# Mutating a minibinder against a Limnohabitans flavin reductase family protein

## The starting design

The starting design was a 67-residue, three-helix minibinder that met its target mainly through helix 3. The target was a flavin reductase family protein from Limnohabitans sp. Rim8, possibly a single domain of it. All structures and binding outcomes here were computational predictions, and none was measured in an assay.

Target sequence: MTIKSAMSRFTTGVTVVTTHFEGQDWGMTCNSFNTVSLEPAMVLWSIRKEANSYQAFTQSCTYLVNVLQADQKDTAMRFASGPQPERFANQLTERTAQKNLRLKYTVAWFECRLAQVVTAGDHDILIGEVTGYGTQEGQGLAYANRQFGVLSAFES

Starting binder sequence: MLSELKSQEDYDKFFEKLEEKAREIAKTKDGKLKQELKDDIKEYREKGVYDPDGQADFRFSYVLSLL

Predicted structure:
Amino acid sequence: MTIKSAMSRFTTGVTVVTTHFEGQDWGMTCNSFNTVSLEPAMVLWSIRKEANSYQAFTQSCTYLVNVLQADQKDTAMRFASGPQPERFANQLTERTAQKNLRLKYTVAWFECRLAQVVTAGDHDILIGEVTGYGTQEGQGLAYANRQFGVLSAFES
Amino acid sequence: MLSELKSQEDYDKFFEKLEEKAREIAKTKDGKLKQELKDDIKEYREKGVYDPDGQADFRFSYVLSLL
Repeated sequence: MTIKSAMSRFTTGVTVVTTHFEGQDWGMTCNSFNTVSLEPAMVLWSIRKEANSYQAFTQSCTYLVNVLQADQKDTAMRFASGPQPERFANQLTERTAQKNLRLKYTVAWFECRLAQVVTAGDHDILIGEVTGYGTQEGQGLAYANRQFGVLSAFES
Repeated sequence: MLSELKSQEDYDKFFEKLEEKAREIAKTKDGKLKQELKDDIKEYREKGVYDPDGQADFRFSYVLSLL
């Protein structure tokens, strides 16, 4: 039994966080996203300090959280590995006024201004103020017990 | 052999081979091979792999989802 196994019991959504930094698009799959505040609207996620994208996300001014849809597990895998240009190849995207790429067909997205970075062990917590958002009908992609899945609502 | 994966390239090749194996098992519908791969992945997760981006668990979960 490991700490990672215990942590995996907590069901999360799955996101791809994107940014544009020094002329390049960056993206990575993340399940540490959570809501923080409604007034002002703020969200968080965390990144390993040793991640290849660490500098891009901590030194860019803005980023975008793409909340994946249930049928986007291939997208989740795509942004979990490989060189950054290949992650975005053949992905349907829209570029925002802040130059970030938004993935199409997600169930929600949040564009954020990076407001605060908090070091916590081997990760930094990135707290962002939401400057734009949207939703689309569909089920979110879920992750629990180290498995991709979906939420089934109780009927009665 | 997992402790010897020292580069991103080695890591990517390792997962590409696992994905290919899972896709072939899915085509054959061989329950024994399916269970053997599940057991192998459980062991890989317990022993750990080179994983500087913290993404290996998503990759293993994706491989399992192909079965």

On binder helix 3, F58 lay among target T29, C30, N31, Y143 and F148, while Y62 rested against target K73, D74 and M77. Binder D57 formed a salt bridge with target R146, and binder Q55, R59, S61 and S65 added hydrogen bonds. Binder D53, in the preceding loop, and R45, on helix 2, also reached the target.

Each mutant was compared with the baseline, the best design up to that point. Residues below belong to the binder unless labelled as the target's.

## Helix 3 and its surroundings

In the model, R45Y+Q55E appeared to leave the binder worse at binding the target. The mutant could not be placed reliably, so its contacts were unknown. R45 had hydrogen-bonded to the backbone of target R146 despite their like charges. Q55 had bonded to the backbone of target T29, and glutamate lacks the amide group that can donate such a bond.

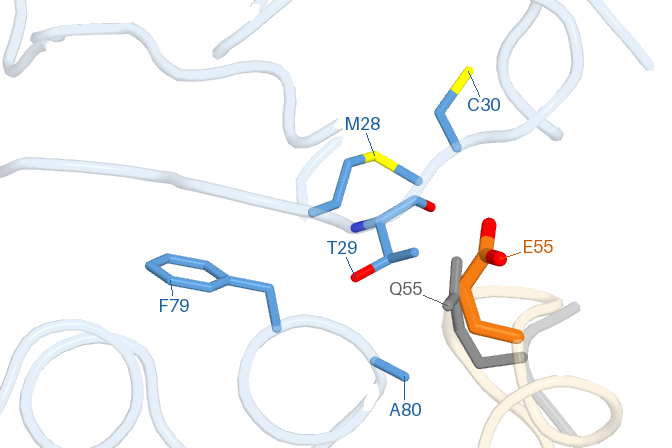
Q55E near target T29, F79 and A80, with the old side chain in gray, the new one in orange and target residues in blue. Only one of the repeated predictions is pictured each time, with dashes for its possible hydrogen bonds; some don't hold up in repeat predictions, and the text doesn't count them.

Introduced into the baseline, D12E+Y62K produced a predicted loss in binding, again without a dependable bound structure. D12 had only grazed target S81, whereas Y62 had hydrogen-bonded to target D74 and leaned on target K73 and M77. Lysine may have suited this site poorly, since it removed the ring and put a positive charge near target K73.

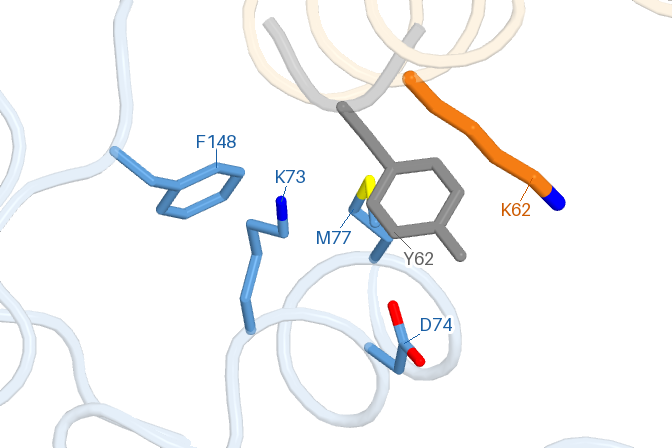
Y62K with target K73, D74, M77 and F148.

The computed effect of R45Y+D53N+F58Y on binding was unfavorable, and the binder's position became uncertain. D53 had hydrogen-bonded to target N52, which asparagine could in principle also do. Tyrosine added a hydroxyl to the closely surrounded ring at 58, possibly crowding it, but the three mutations could not be separated.

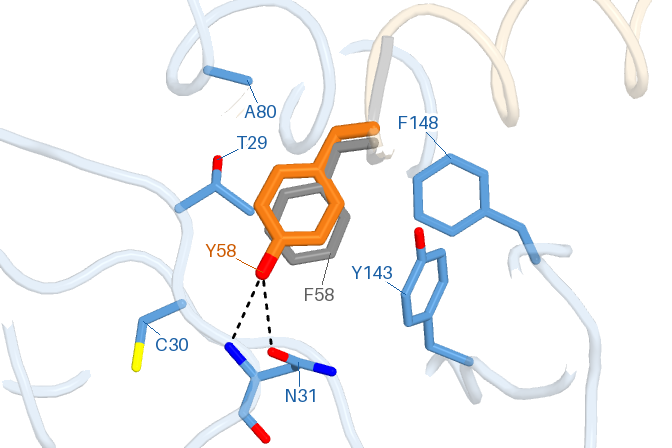
F58Y among target T29, N31, Y143 and F148.

## The loop and the start of helix 3

The D51A+D53W mutant was predicted to bind the target worse, and no clear binding mode emerged. D51 had been in slight contact with target K4 and R48. The pair removed two negative charges near this basic patch and replaced the side chain that bonded to target N52 with a bulky indole, either of which could have mattered.

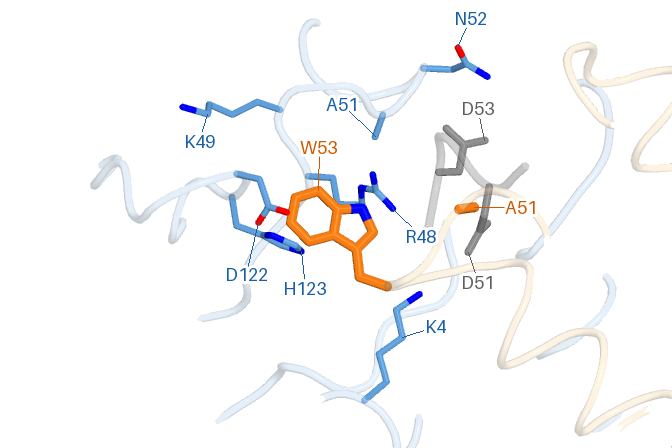
D51A+D53W laid onto the earlier design's pose, near target K4, R48 and N52.

For D57L+F58S, predicted affinity was lower than the baseline's, with no trustworthy placement. Leucine could not keep the salt bridge from D57 to target R146, and serine offered little nonpolar surface to target Y143 and F148. Two neighboring anchors were probably weakened at once.

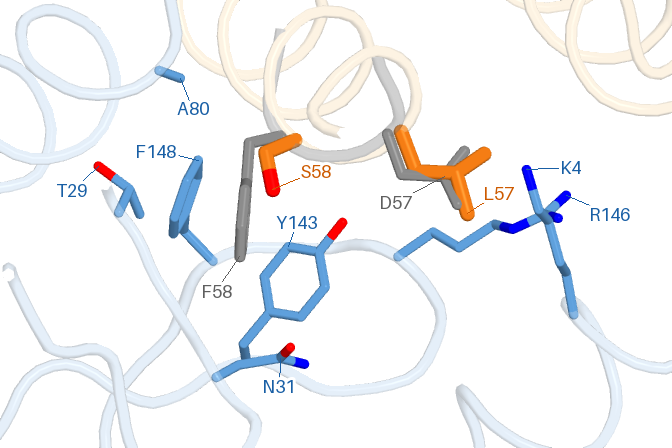
D57L+F58S laid onto the earlier design's pose, near target Y143, R146 and F148.

G54N+Q55E appeared to make the modelled binder worse at engaging the target, and left its position unresolved. G54 had just brushed target R48, and glycine may have allowed a tight turn into helix 3. Glutamate at 55 again removed a donor for the backbone of target T29, a plausible cost in both mutants that carried it.

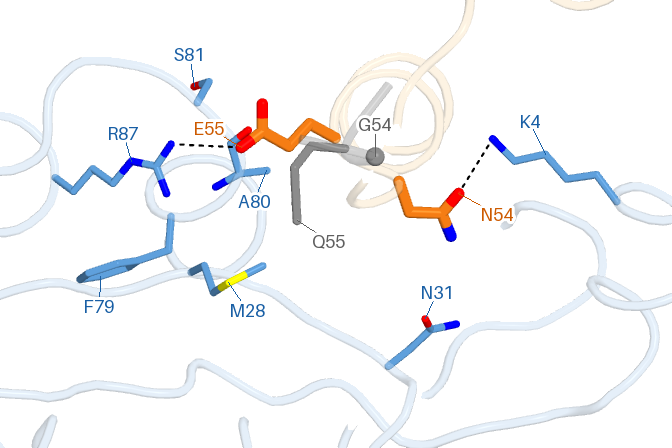
G54N+Q55E near target M28, N31, F79 and A80.

## The length of helix 3

Adding G54W+D57F+Y62S to the baseline brought a predicted loss in binding and no reliable complex. The mutations put a large ring in place of the loop glycine, removed the charge paired with target R146 and stripped away the ring lying against target K73 and M77. Any of these might have been enough.

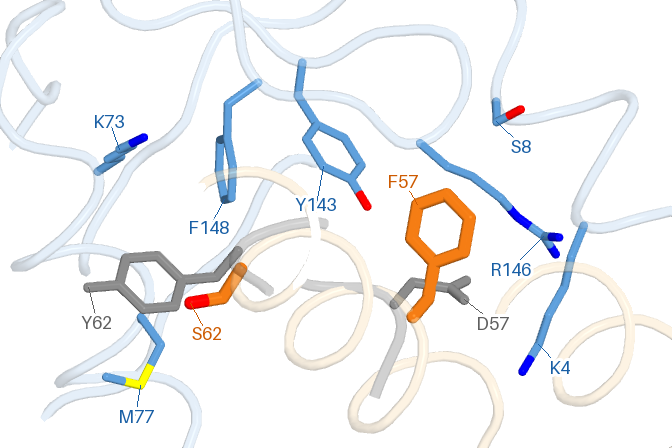
D57F and Y62S laid onto the earlier design's pose, with target K73, M77, Y143 and R146.

R45Y+F58E+Y62W had an unfavorable predicted effect, and its contacts could not be established. Glutamate at 58 would have carried a charge into the largely nonpolar site by target Y143 and F148. Tryptophan at 62 remained aromatic but lacked the hydroxyl available to target D74. R45Y, as before, was not tested alone.

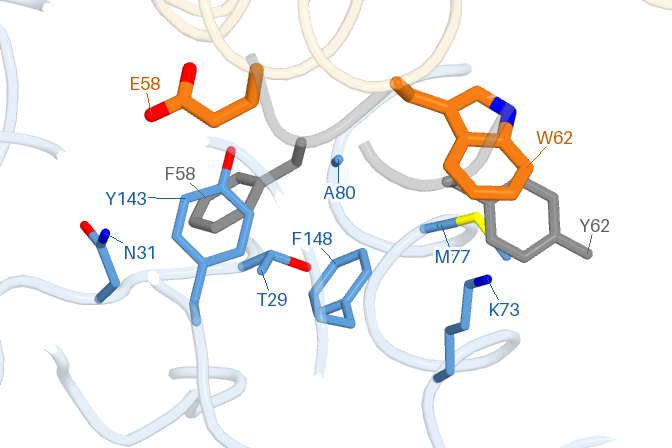
F58E and Y62W with target T29, K73, M77, Y143 and F148.

With D53A+R59D, the binder was expected to hold the target less well, and it had no well-defined bound position. Alanine removed the side chain that bonded to target N52. R59 had lain against target M77 and hydrogen-bonded to target S81, and a short, charged aspartate may have been a poor neighbor for the methionine.

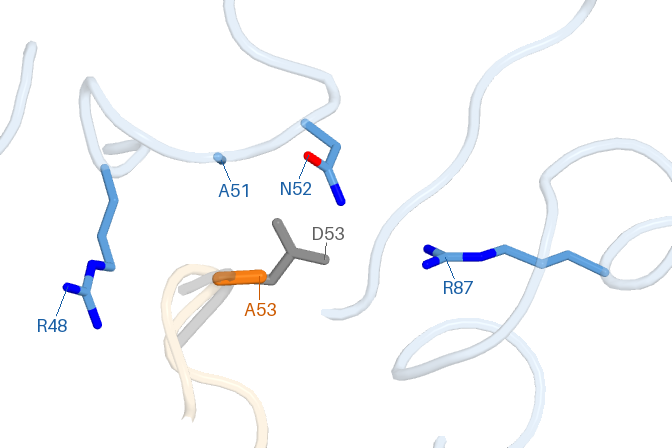
D53A laid onto the earlier design's pose, near target R48, A51, N52 and R87.

## Contacts around binder positions 53 to 61

Predicted affinity for E43S+D53Q was similar to the baseline's, and the mutations were not kept. Position 43 had no lasting target contact in either form. Q53 preserved the hydrogen bonds to target N52 and also touched target A51, suggesting that this arrangement did not require a negative charge at 53.

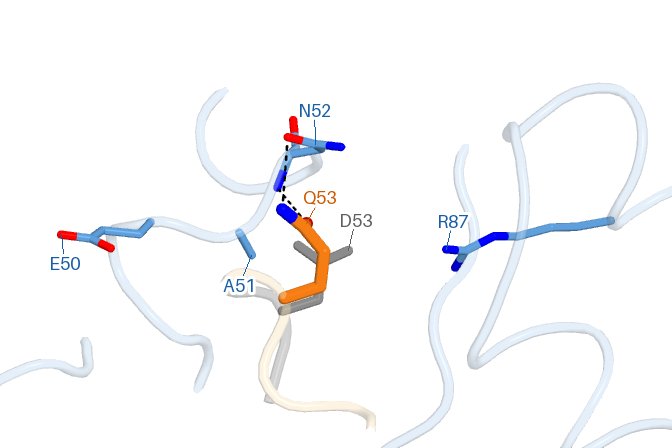
D53Q with target E50, A51, N52 and R87.

In the model, F15L+Q55N+F58L left the binder better at binding the target, and this mutant became the baseline. N55 kept the hydrogen bond to the backbone of target T29 and lay against both that residue and target A80. L58 stayed against target Y143 and F148 but gave up the other contacts of F58. L15 came lightly into contact with target S81.

Elsewhere, D53 left target N52 to lie against target M28 and pair with target R87, while Q8 gained a hydrogen bond to target N52. R59 picked up contact with target A80, though it and Y62 lost some packing. Smaller side chains of similar chemistry may have let the binder seat differently, but no single mutation could be credited.

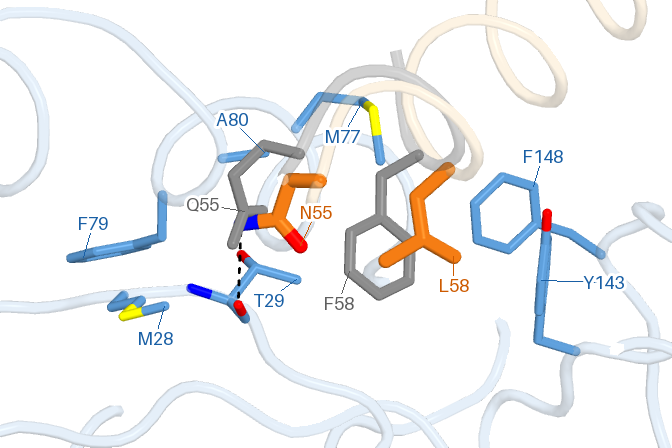
Q55N and F58L with target T29, A80, Y143 and F148.

Introduced into this baseline, D53M+S61W produced a large predicted loss in binding, with no credible bound structure. Methionine could not maintain the salt bridge to target R87. S61 had hydrogen-bonded to target Y143 and the backbone of target R146, in a space probably too tight for tryptophan.

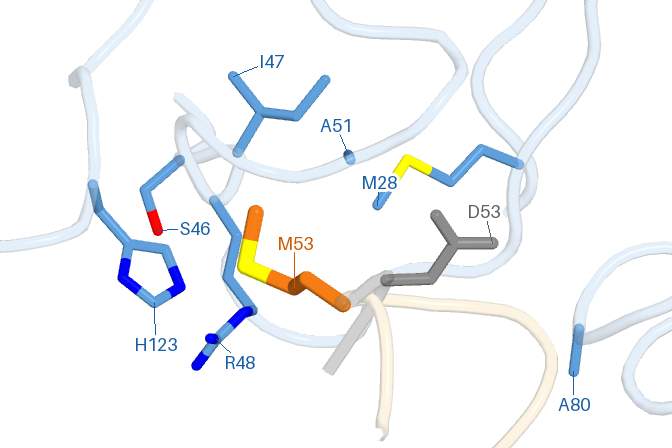
D53M laid onto the earlier design's pose, near target M28, R48 and A80.

## The helix 1 flank and nearby positions

The computed effect of D12H+Y50E was favorable, and both mutations were carried forward. D12 had hydrogen-bonded to the backbone of target G82. H12 instead bonded to target S81 and E86 and rested against target S81 and G82. Y50 had made no persistent contact, whereas E50 formed a salt bridge with target K4.

Q8 also settled against target N52, and P52 gained a backbone hydrogen bond with target A51. Both new side chains complemented a nearby target charge, which may explain the gain.

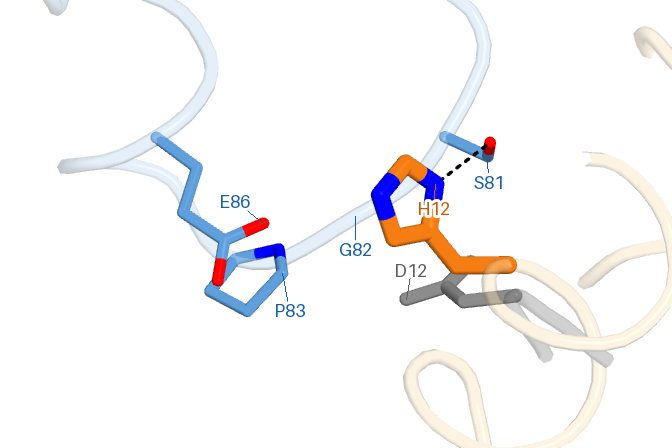
D12H with target S81, G82, P83 and E86.

The E4D+R59A mutant was predicted to bind better and replaced the baseline. Position 4 had no stable target contact before or after. A59 still touched target M77 but lost the arginine's contact with target A80 and its hydrogen bond to target S81. Meanwhile Y11, H12 and L15 gained packing against target S81, P83 and M77, respectively. Removing the long side chain may have let helix 1 approach more closely, which alanine would allow without the charge of the aspartate tried earlier.

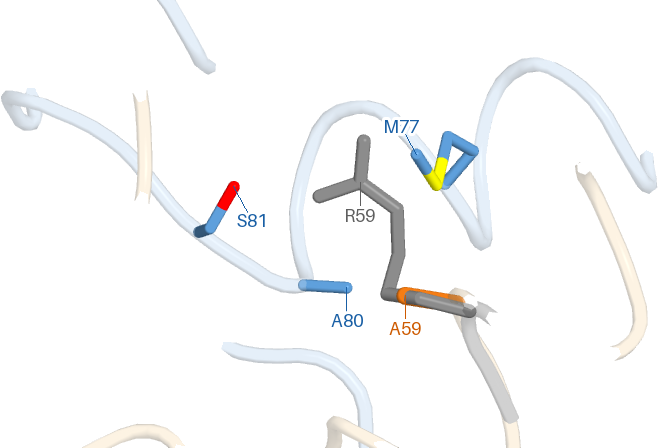
R59A with target M77, A80 and S81.

For Y11F+E19V+K38I, modelled affinity was close to the baseline's, and the mutant was set aside. F11 only skimmed target S81. V19 gave up the salt bridge from E19 to target R78 for a slight contact with target M77, and position 38 stayed out of the interface. Contacts shifted around D57, and L58 and Y62 each lost some packing. These changes did not readily explain why predicted binding held.

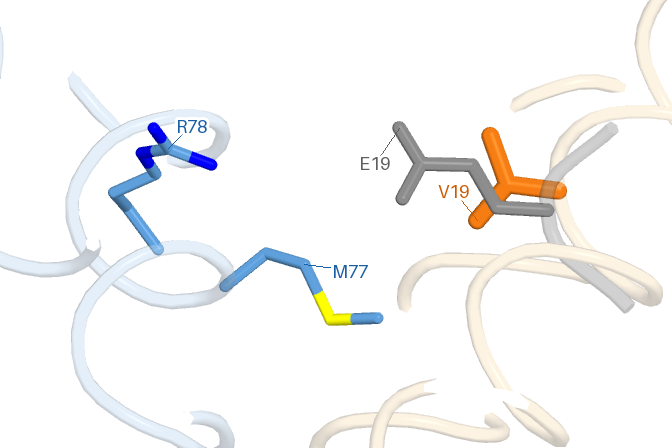
E19V with target M77 and R78.

S7T+Y11F appeared to leave the modelled binder no better or worse, so the baseline stood. Position 7 made no regular contact with the target, and F11 lost the contact Y11 had made with target S81. Together with the previous mutant, this suggested that the contact contributed little.

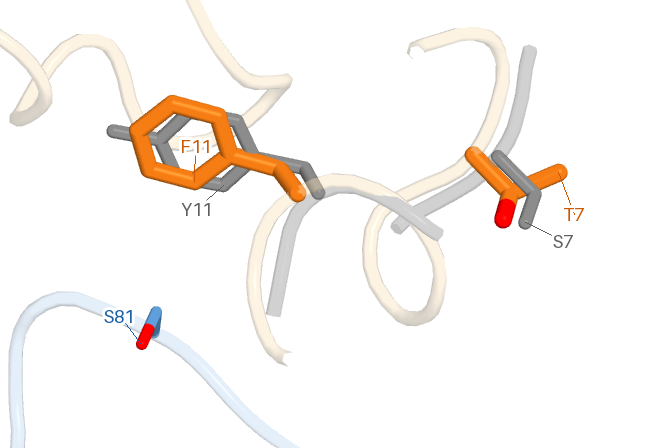
S7T+Y11F with target S81.

## The binder's loops

In the baseline, D51Q+N55H produced a large loss in predicted binding and was rejected. The backbone of D51 had hydrogen-bonded to target R48, but Q51 made only glancing contacts with target R48, A80 and S81. H55 lost the bond to the backbone of target T29, bonding instead to target N31 and the backbone of target A80.

D53 moved toward target N52 and S53, while Q8, Y11 and L15 lost packing against the target. The bulkier ring at 55, the altered loop or both probably displaced the binder, and the new hydrogen bonds did not appear to compensate.

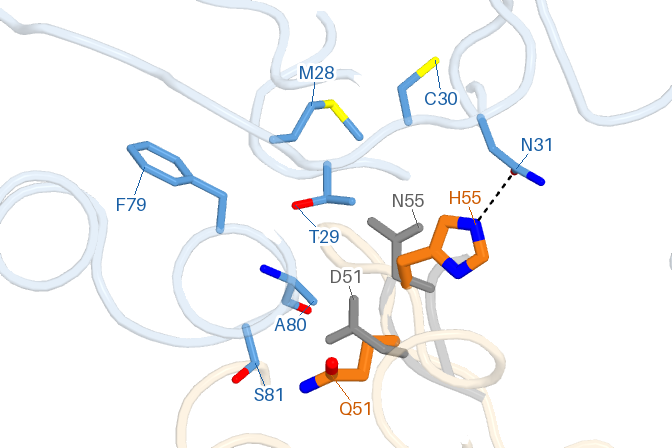
D51Q+N55H with target T29, N31, A80 and S81.

K29G+K38I had essentially no computed effect on binding and was not adopted. Neither position held a target contact before or after mutation, consistent with the unchanged prediction.

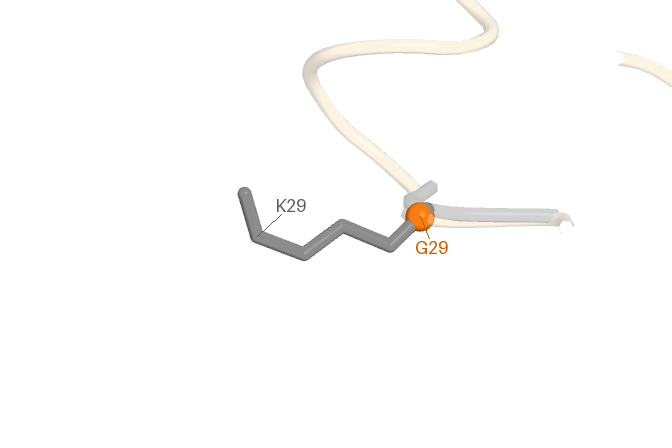
K29G, with no target residue close enough to be drawn.

## The final design and the target's preferences

The best design carried E4D+D12H+F15L+Y50E+Q55N+F58L+R59A. It was predicted to bind far better than the starting design, and its interface was modelled with confidence.

Final binder sequence: MLSDLKSQEDYHKFLEKLEEKAREIAKTKDGKLKQELKDDIKEYREKGVEDPDGNADLAFSYVLSLL

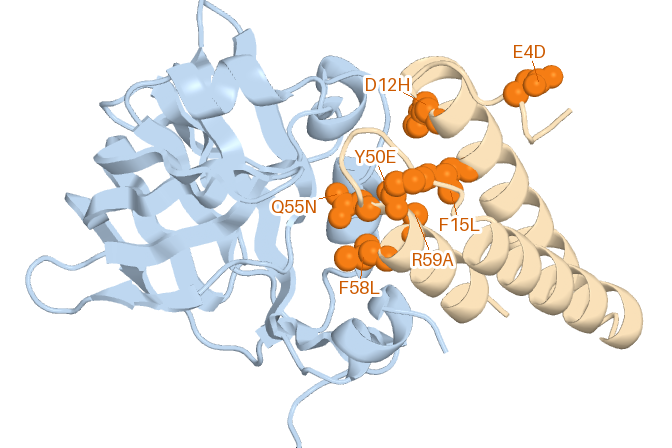
The final complex, with the target in pale blue, the binder in pale orange and side chains that differ from the start as orange spheres.

Most mutations were tested only in combination, so preferences at single positions remained inferences. On helix 3, the predictions favored a small amide at 55 for the backbone of target T29, a moderate-sized nonpolar residue at 58 against target Y143 and F148, and a small uncharged residue at 59 beside target M77. They also favored retaining D57 opposite target R146, a small hydroxyl at 61 by target Y143, and tyrosine at 62 against target K73, D74 and M77.

Around this core, the predictions favored histidine at 12 for target S81 and E86, leucine at 15 for target M77, and acids at 50 and 53 for target K4 and R87. Glutamine had also served at 53 in the starting arrangement. Positions 7, 11, 19, 29, 38 and 43 tolerated the substitutions tried.

The changes to avoid, judging from mutants with weaker predicted binding, were glutamate or histidine at 55, polar or charged residues at 58, aspartate at 59, bulk at 61 and nonpolar residues at 53 or 57. Replacing R45, D51, G54 or Y62 also accompanied a predicted loss each time it was tried.